User: The target is a PilZ domain-containing protein from Gilvimarinus, possibly just one domain of it: MDERREYFRIDVEARIDLAITQDSARQQDPASYFSQSGVLHTLAELKKLDGEGLQVQQQIKDNDRALGEYLHLLSRKVDILALYCLSSSAESLGDTQTVTISEGGLDFTYPQQVDAGSPVALMLVFTQPPMAIALHARAVRCEPDPTTGFTIAAEFHYQNSAQRQQISQQIMRAQMESIRSSKS
The starting design is a 68-residue minibinder: SPPVSREFYERVKGEADAHIRILRGLHEGVASDPGFSREVTERVGRRADELIDLFEEAVAAVEARVPN

Predicted structure:
């Protein structure tokens, strides 16, 4: 049967941090493994608000266009501040890199070796659109990278549907941007 | 300015309050994290306060348009 279930994969720009965990910690908040946990929780809330807020913002614009456009401008300024926070967290995050992501997992470059089979927490920081998320995962492959460090393949272990939806939305938006760029 | 319903005001206030909560969370998150410099923390705090003031001003202007 089938054995063939293919997740759509796409290349996106991201910054990655990783912490080694234990299987017994899978119920814990994966953000707690990172010093940026407060910012990560707030950015998760911002992403949820962006999704829910589009409908509310449109309802406001339908009643009072000038007010609705002003509130949208303010919301965009909040997004810019959130991006500034992500960009300013330099110490524990690596440089922006191209990663291969799917709903099931992530292939990325990392400076340290991680034994295959290791449970990990991942911090993923995207800029287009701005989103940061911490997830439990399992490193399933780790091999030396020709440049420096290691190439790691990790499988996501989602705690809830909201985490899965955030990743799916990020993939969908990256795919839409690729289609728009190929049409110009 | 034309009057607005209390329902519309509550919708605007709900949207603004959600963003104000985000702005406070960004500042608190940066402030509690040693990975951010004091300069970054202060800049985030000032910018967050500016945006909070703008959201609060917009809500107050809409509240003034509710009859009664």
């Amino acid at each position: 049967m089938d054995e063939r279930r293919e997740y759509f994969r796409i290349d996106v720009e991201a910054r990655i941090d990783l912490a080694i965990t234990q299987d017994s910690a899978r119920q814990q908040d994966p953000a707690s493994y990172f010093s940026q946990s407060g910012v990560l929780h707030t950015l998760a809330e911002l992403k949820k608000l962006d999704g829910e807020g589009l409908q509310v913002q449109q309802q406001i614009k339908d009643n009072d266009r000038a007010l609705g456009e002003y509130l949208h401008l303010l919301s965009r300024k909040v997004d810019i501040l959130a991006l500034y926070c992500l960009s300013s967290s330099a110490e524990s995050l690596g440089d922006t890199q191209t990663v291969t992501i799917s709903e099931g997992g992530l292939d990325f470059t990392y400076p340290q070796q991680v034994d295959a089979g290791s449970p990990v927490a991942l911090m993923l920081v995207f800029t287009q659109p701005p989103m940061a998320i911490a997830l439990h995962a399992r490193a399933v492959r780790c091999e030396p990278d020709p440049t420096t460090g290691f190439t790691i393949a990790a499988e996501f272990h989602y705690q809830n549907s909201a985490q899965r939806q955030q990743i799916s939305q990020q993939i969908m938006r990256a795919q839409m941007e690729s289609i728009r760029s190929s049409k110009s | 300015s034309p009057p607005v319903s209390r329902e519309f005001y509550e919708r605007v206030k709900g949207e603004a309050d959600a963003h104000i909560r985000i702005l406070r969370g960004l500042h608190e998150g940066v402030a509690s994290d040693p990975g951010f410099s004091r300069e970054v923390t202060e800049r985030v705090g000032r910018r967050a306060d500016e945006l909070i003031d703008l959201f609060e001003e917009a809500v107050a202007a809409v509240e003034a348009r509710v009859p009664n």
Where do they meet?

Reply: Two binder helices lie against a largely hydrophobic, helical surface of the target. Binder F8, V12 and V62 cover target I60 and L67 at one end. In the middle, binder I22, L23, L26, L51 and F55 meet target L46, L71, L74, V78 and L81, and binder H19 hydrogen-bonds to target S75. At the far end, binder V30, F36 and V44 gather around target C85.

All structures and effects here come from comparing computed models, not from measurement.

User: The first step is L26V+A48V in the binder. What happens?

Reply: L26, on the first helix, lies against target T42, L81 and A82, while A48, on the second, only grazes L81. The pair is predicted to destabilize the complex. V26 keeps only T42, and V48 adds nothing. The shorter valine probably leaves a hydrophobic gap, though either mutation could be responsible. The starting design stays as the baseline, the best design so far.

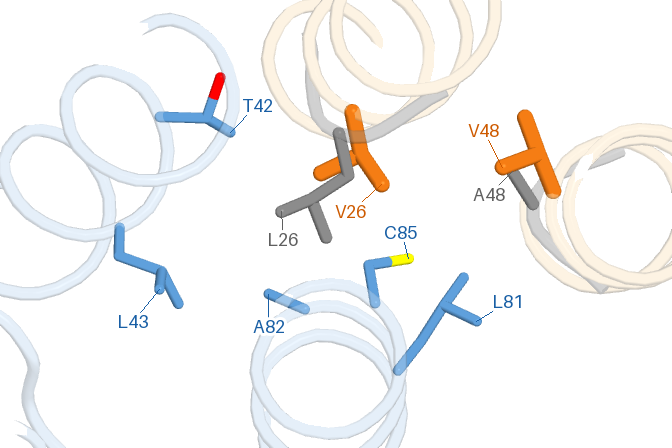
L26V+A48V near target T42, L43, L81, A82 and C85, with old side chains in gray, new ones in orange and target residues in blue. These views use one predicted model apiece and draw its polar contacts as dashes; only those that persist from model to model count as bonds in the text.

User: What about D33Q+L51Y?

Reply: D33, in the loop between the helices, brushes target S35, and L51 on the second helix rests on target K77 and V78. Computed binding is about the same, so neither is kept. Q33 sits more firmly against S35, and Y51 trades V78 for L81. Binder V44 loses L81, and binder R47 is no longer close to K77. The gains and losses may cancel.

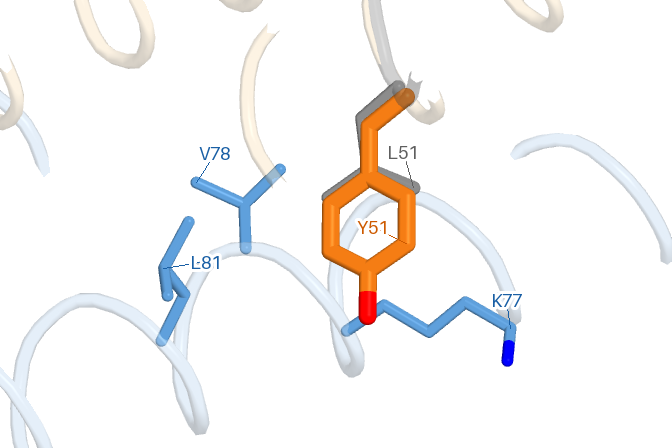
L51Y with target K77, V78 and L81.

User: How does F8L+A48Y fare?

Reply: F8, early in the first helix, spans target I60, N63 and L67, and A48 is at the fringe of target L81. Predicted affinity falls, and the baseline stands. L8 no longer reaches L67. Y48 meets L81 as binder V44 loses it, while binder V12 and L26 pick up target L71 and V39. Losing the aromatic ring may be the cost, but this pair and the first both enlarge A48, so that is a suspect too.

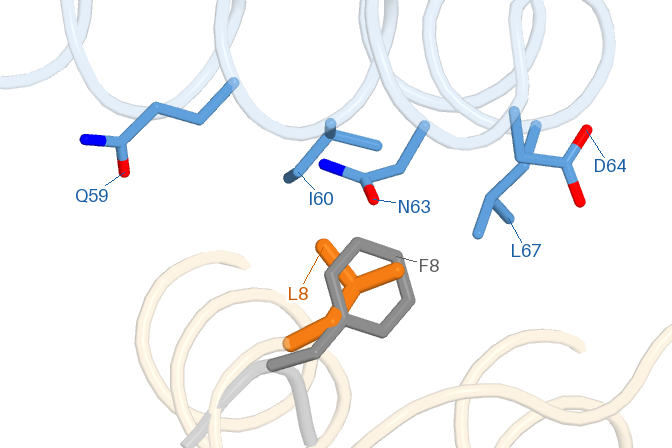
F8L with target Q59, I60, N63, D64 and L67.

User: And R47E on its own?

Reply: R47, on the second helix, leans on target L81 with its positive charge near target K77. Predicted affinity is essentially unchanged, so R47 stays. E47 removes the like-charge pairing and keeps L81, although binder V44 loses that contact. The repulsion may be weak, since flexible charged side chains can be screened by water.

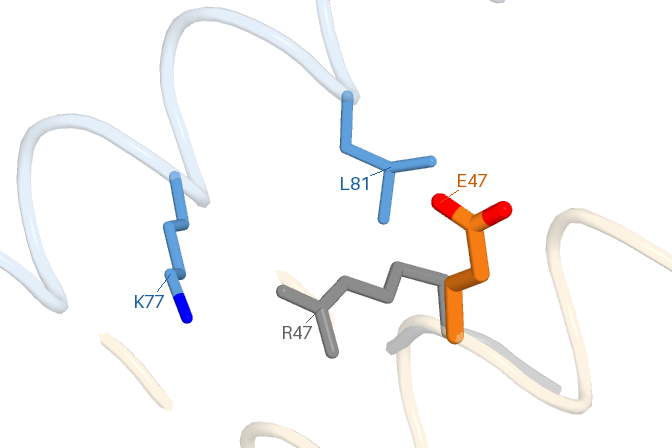
R47E with target K77 and L81.

User: What does R21K do?

Reply: R21 is on the first helix and has no lasting contact with the target. The swap is predicted to be tolerated, without a gain, and is not kept. K21 makes no steady contact either, and it preserves the charge, so the target presumably sees little difference.

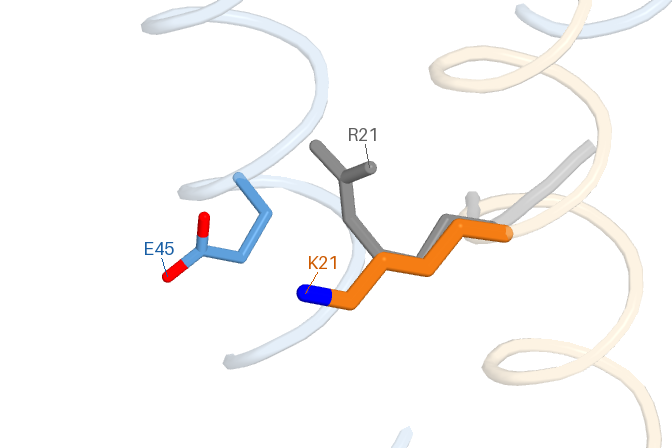
R21K with target E45.

User: What happens with R65A?

Reply: R65, near the end of the second helix, forms a salt bridge with target D64. Computed binding holds level, and the baseline is unchanged. Alanine gives up the bridge, and binder V62 loses target L67. A salt bridge at the rim often contributes little because water solvates both charges well, which may apply here.

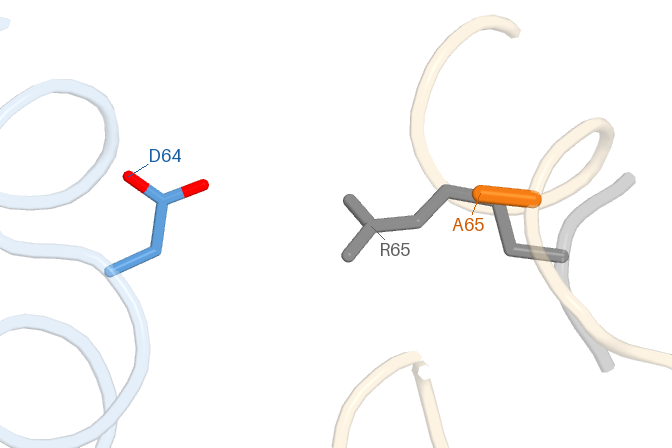
R65A with target D64.

User: And R65N?

Reply: This replaces the same partner of target D64 with a neutral amide. Again predicted affinity hardly moves, and R65 stays. N65 does not engage the target, V62 again loses L67, and binder E15 gains side-chain packing with target Q57. Both replacements suggest the bridge is dispensable.

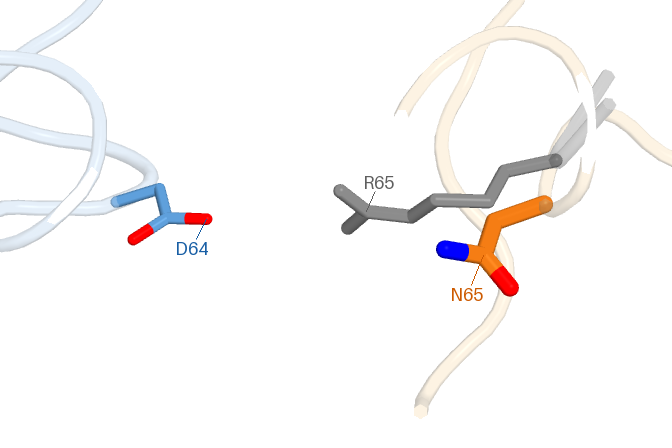
R65N with target D64.

User: What about D33N?

Reply: The loop residue D33 makes only glancing contact with target S35. The mutation is predicted to stabilize the complex, and it joins the baseline. N33 touches S35 just as lightly, so the contacts do not explain the gain. Removing the charge may not be the whole story, since Q33 also removed it and gave no gain alongside L51Y.

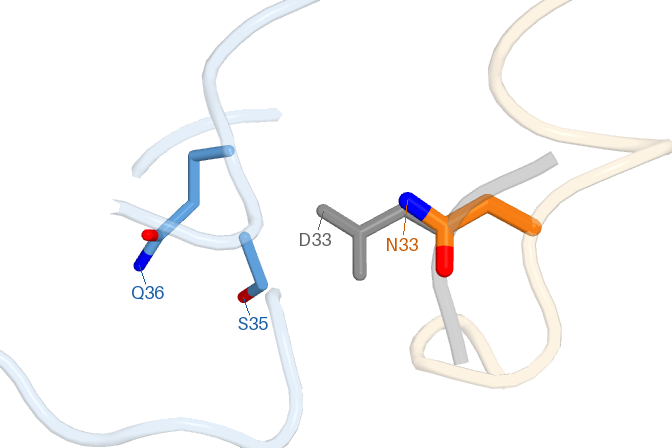
D33N with target S35 and Q36.

User: How does G45A+R47E compare with that baseline?

Reply: Binder G45, in the second helix, makes no regular target contact, while R47 touches target L81 near K77. Predicted affinity is lower, and both are dropped. A45 stays clear of the target and E47 keeps L81. Binder R11 and E15 lose target V56 and V44 loses L81, although E15 gains a hydrogen bond to target Q57 and V40 meets target Y84. R47E alone was neutral on the earlier baseline, so G45A is the likelier cause, perhaps because its added methyl shifts the helices.

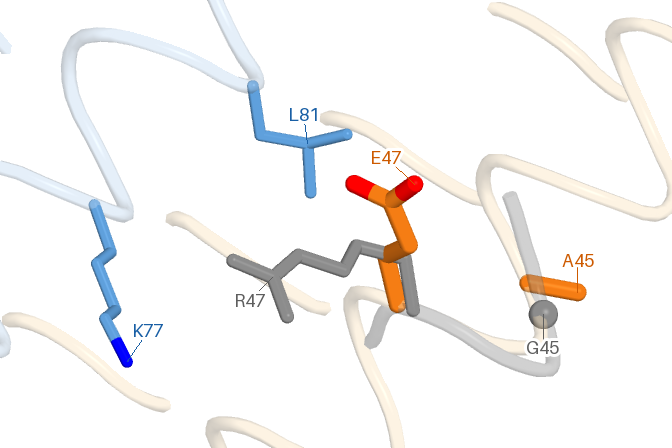
G45A+R47E with target K77 and L81.

User: What does E56R do?

Reply: Binder E56 sits on the second helix, outside the interface. Computed binding stays about where it was, so the mutation is left out. R56 does not reach the target either, which probably explains why reversing the charge matters so little.

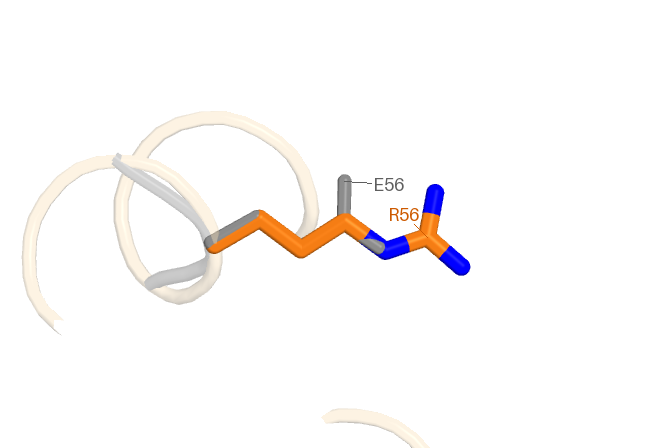
E56R, with no target residue near enough to be drawn.

User: And R11M+L26F?

Reply: On the first helix, R11 lies along target V56 and Q59 and hydrogen-bonds to Q59. L26 now contacts target T42, L81, A82 and C85. The pair is predicted to be tolerated but no better, and the baseline holds. M11 loses the hydrogen bond and adds I60. F26 keeps T42 and A82 and exchanges L81 and C85 for V39, L43, L46 and V78, while binder H19 loses V78. There seems to be room for a ring, though the two mutations could be offsetting each other.

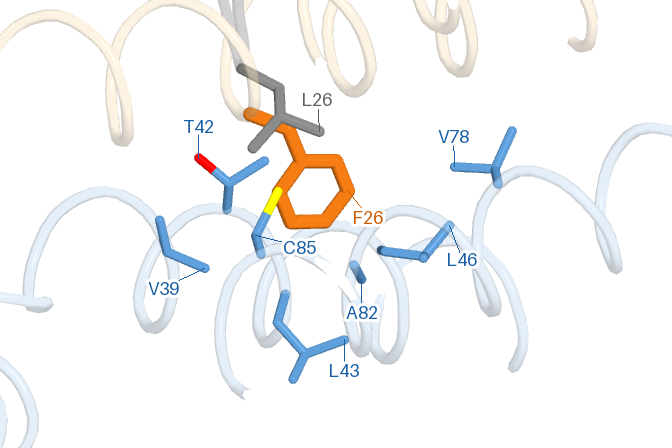
L26F with target V39, T42, L43, L46, V78, A82 and C85.

User: What happens with F8P?

Reply: F8 is the ring covering target I60, N63 and L67. This is predicted to be severely damaging, and F8 stays. The binder can no longer be placed reliably on the target, so there are no new contacts to read. Proline removes the large hydrophobic side chain and lacks the backbone NH a helix uses, so packing and helix shape may both suffer.

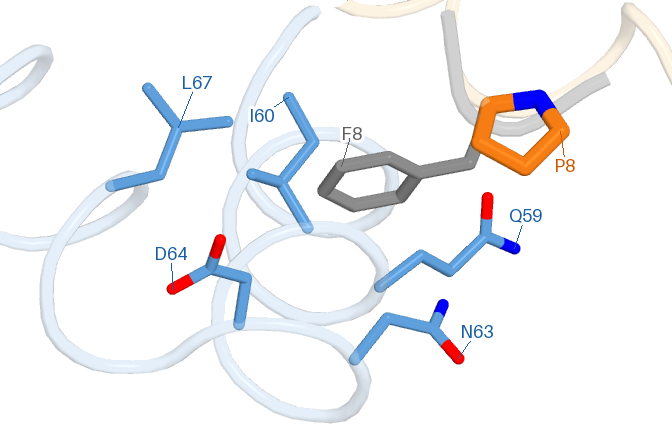
F8P with target Q59, I60, N63, D64 and L67.

User: What about E15F+F36S?

Reply: E15, on the first helix, touches target V56, and F36 in the loop rests against target C85, S88 and S89. Computed binding goes up, and both enter the baseline. F15 reaches V56, I60 and L71, while S36 lets go of the target and binder V40 loses S88. Binder I22 gains target T42, the backbone of binder G25 hydrogen-bonds to T42, and N33 hydrogen-bonds to S35. A ring plausibly suits that hydrophobic patch better than a carboxylate, but the loop change may also help the binder settle, and neither mutation appears alone.

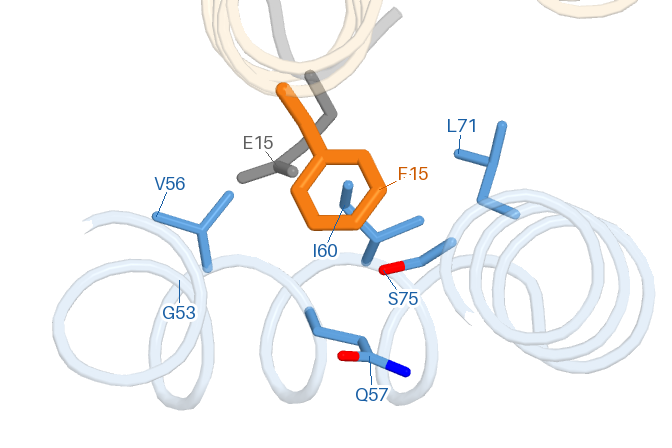
E15F with target G53, V56, Q57, I60, L71 and S75.

User: How does R11L+R47E fare?

Reply: R11 now touches target V56, Q59 and I60 and still hydrogen-bonds to Q59. R47 remains on target L81, near K77. Predicted affinity is much the same, so neither is adopted. L11 keeps the packing without the hydrogen bond, E47 keeps L81, and binder R43 loses a hydrogen bond to target Y84. As with methionine, a nonpolar side chain seems an adequate substitute at position 11.

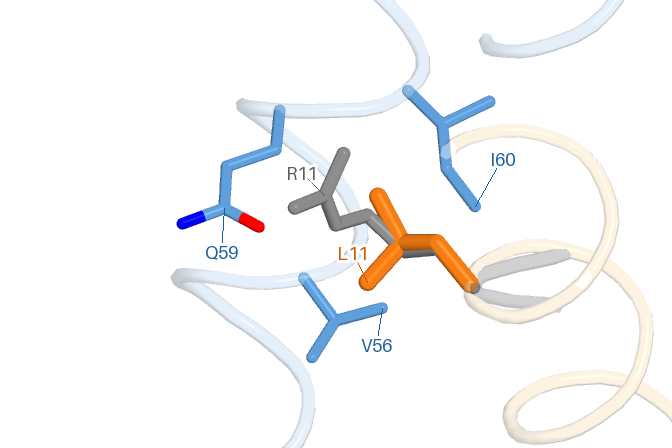
R11L with target V56, Q59 and I60.

User: And R11K+F55L?

Reply: R11 has those same contacts, and F55 on the second helix covers target L71, L74 and V78. The pair is predicted to be tolerated, with no real change, and is not carried forward. K11 retains only the hydrogen bond to Q59, and L55 only L74. The contacts do not explain why so much lost packing costs so little.

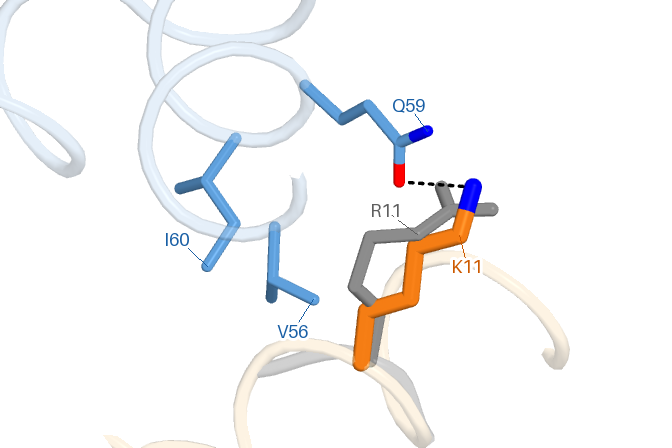
R11K with target V56, Q59 and I60.

User: Which design comes out best?

Reply: The one carrying E15F+D33N+F36S, whose predicted affinity is far higher than the starting design's and whose interface is modelled with confidence: SPPVSREFYERVKGFADAHIRILRGLHEGVASNPGSSREVTERVGRRADELIDLFEEAVAAVEARVPN

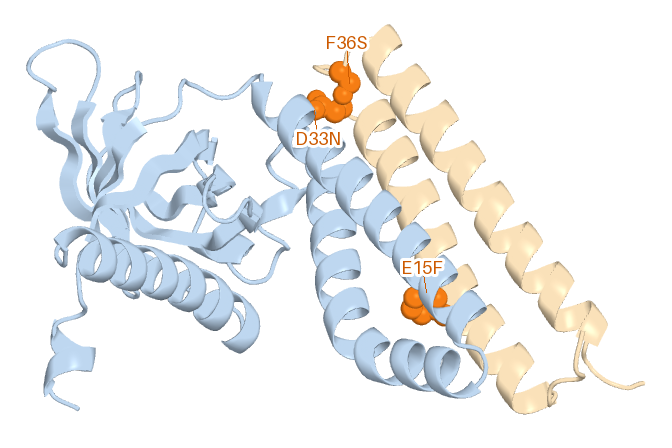
The final complex, with the target in pale blue, the binder in pale orange and the side chains that differ from the start as orange spheres.

User: So what does this target want from a binder?

Reply: The predictions favor hydrophobic coverage along its helices. That means an aromatic ring at binder position 8 over target I60 and L67, another at 15 over target V56, I60 and L71, and leucine or possibly phenylalanine at 26, near target T42 and A82. In the loop they favor N33, beside target S35, and S36, whose benefit cannot be separated from that of F15. Binder H19, I22, L23 and V44 also line the modelled interface, but no step varies them.

The charged binder positions 11, 21, 47, 56 and 65 look permissive, and 51 and 55 accept the other hydrophobic residues tried. The clearest thing to avoid is proline at 8. On weaker evidence from paired mutations, the predictions also disfavor shrinking F8 or L26 and enlarging G45 or A48.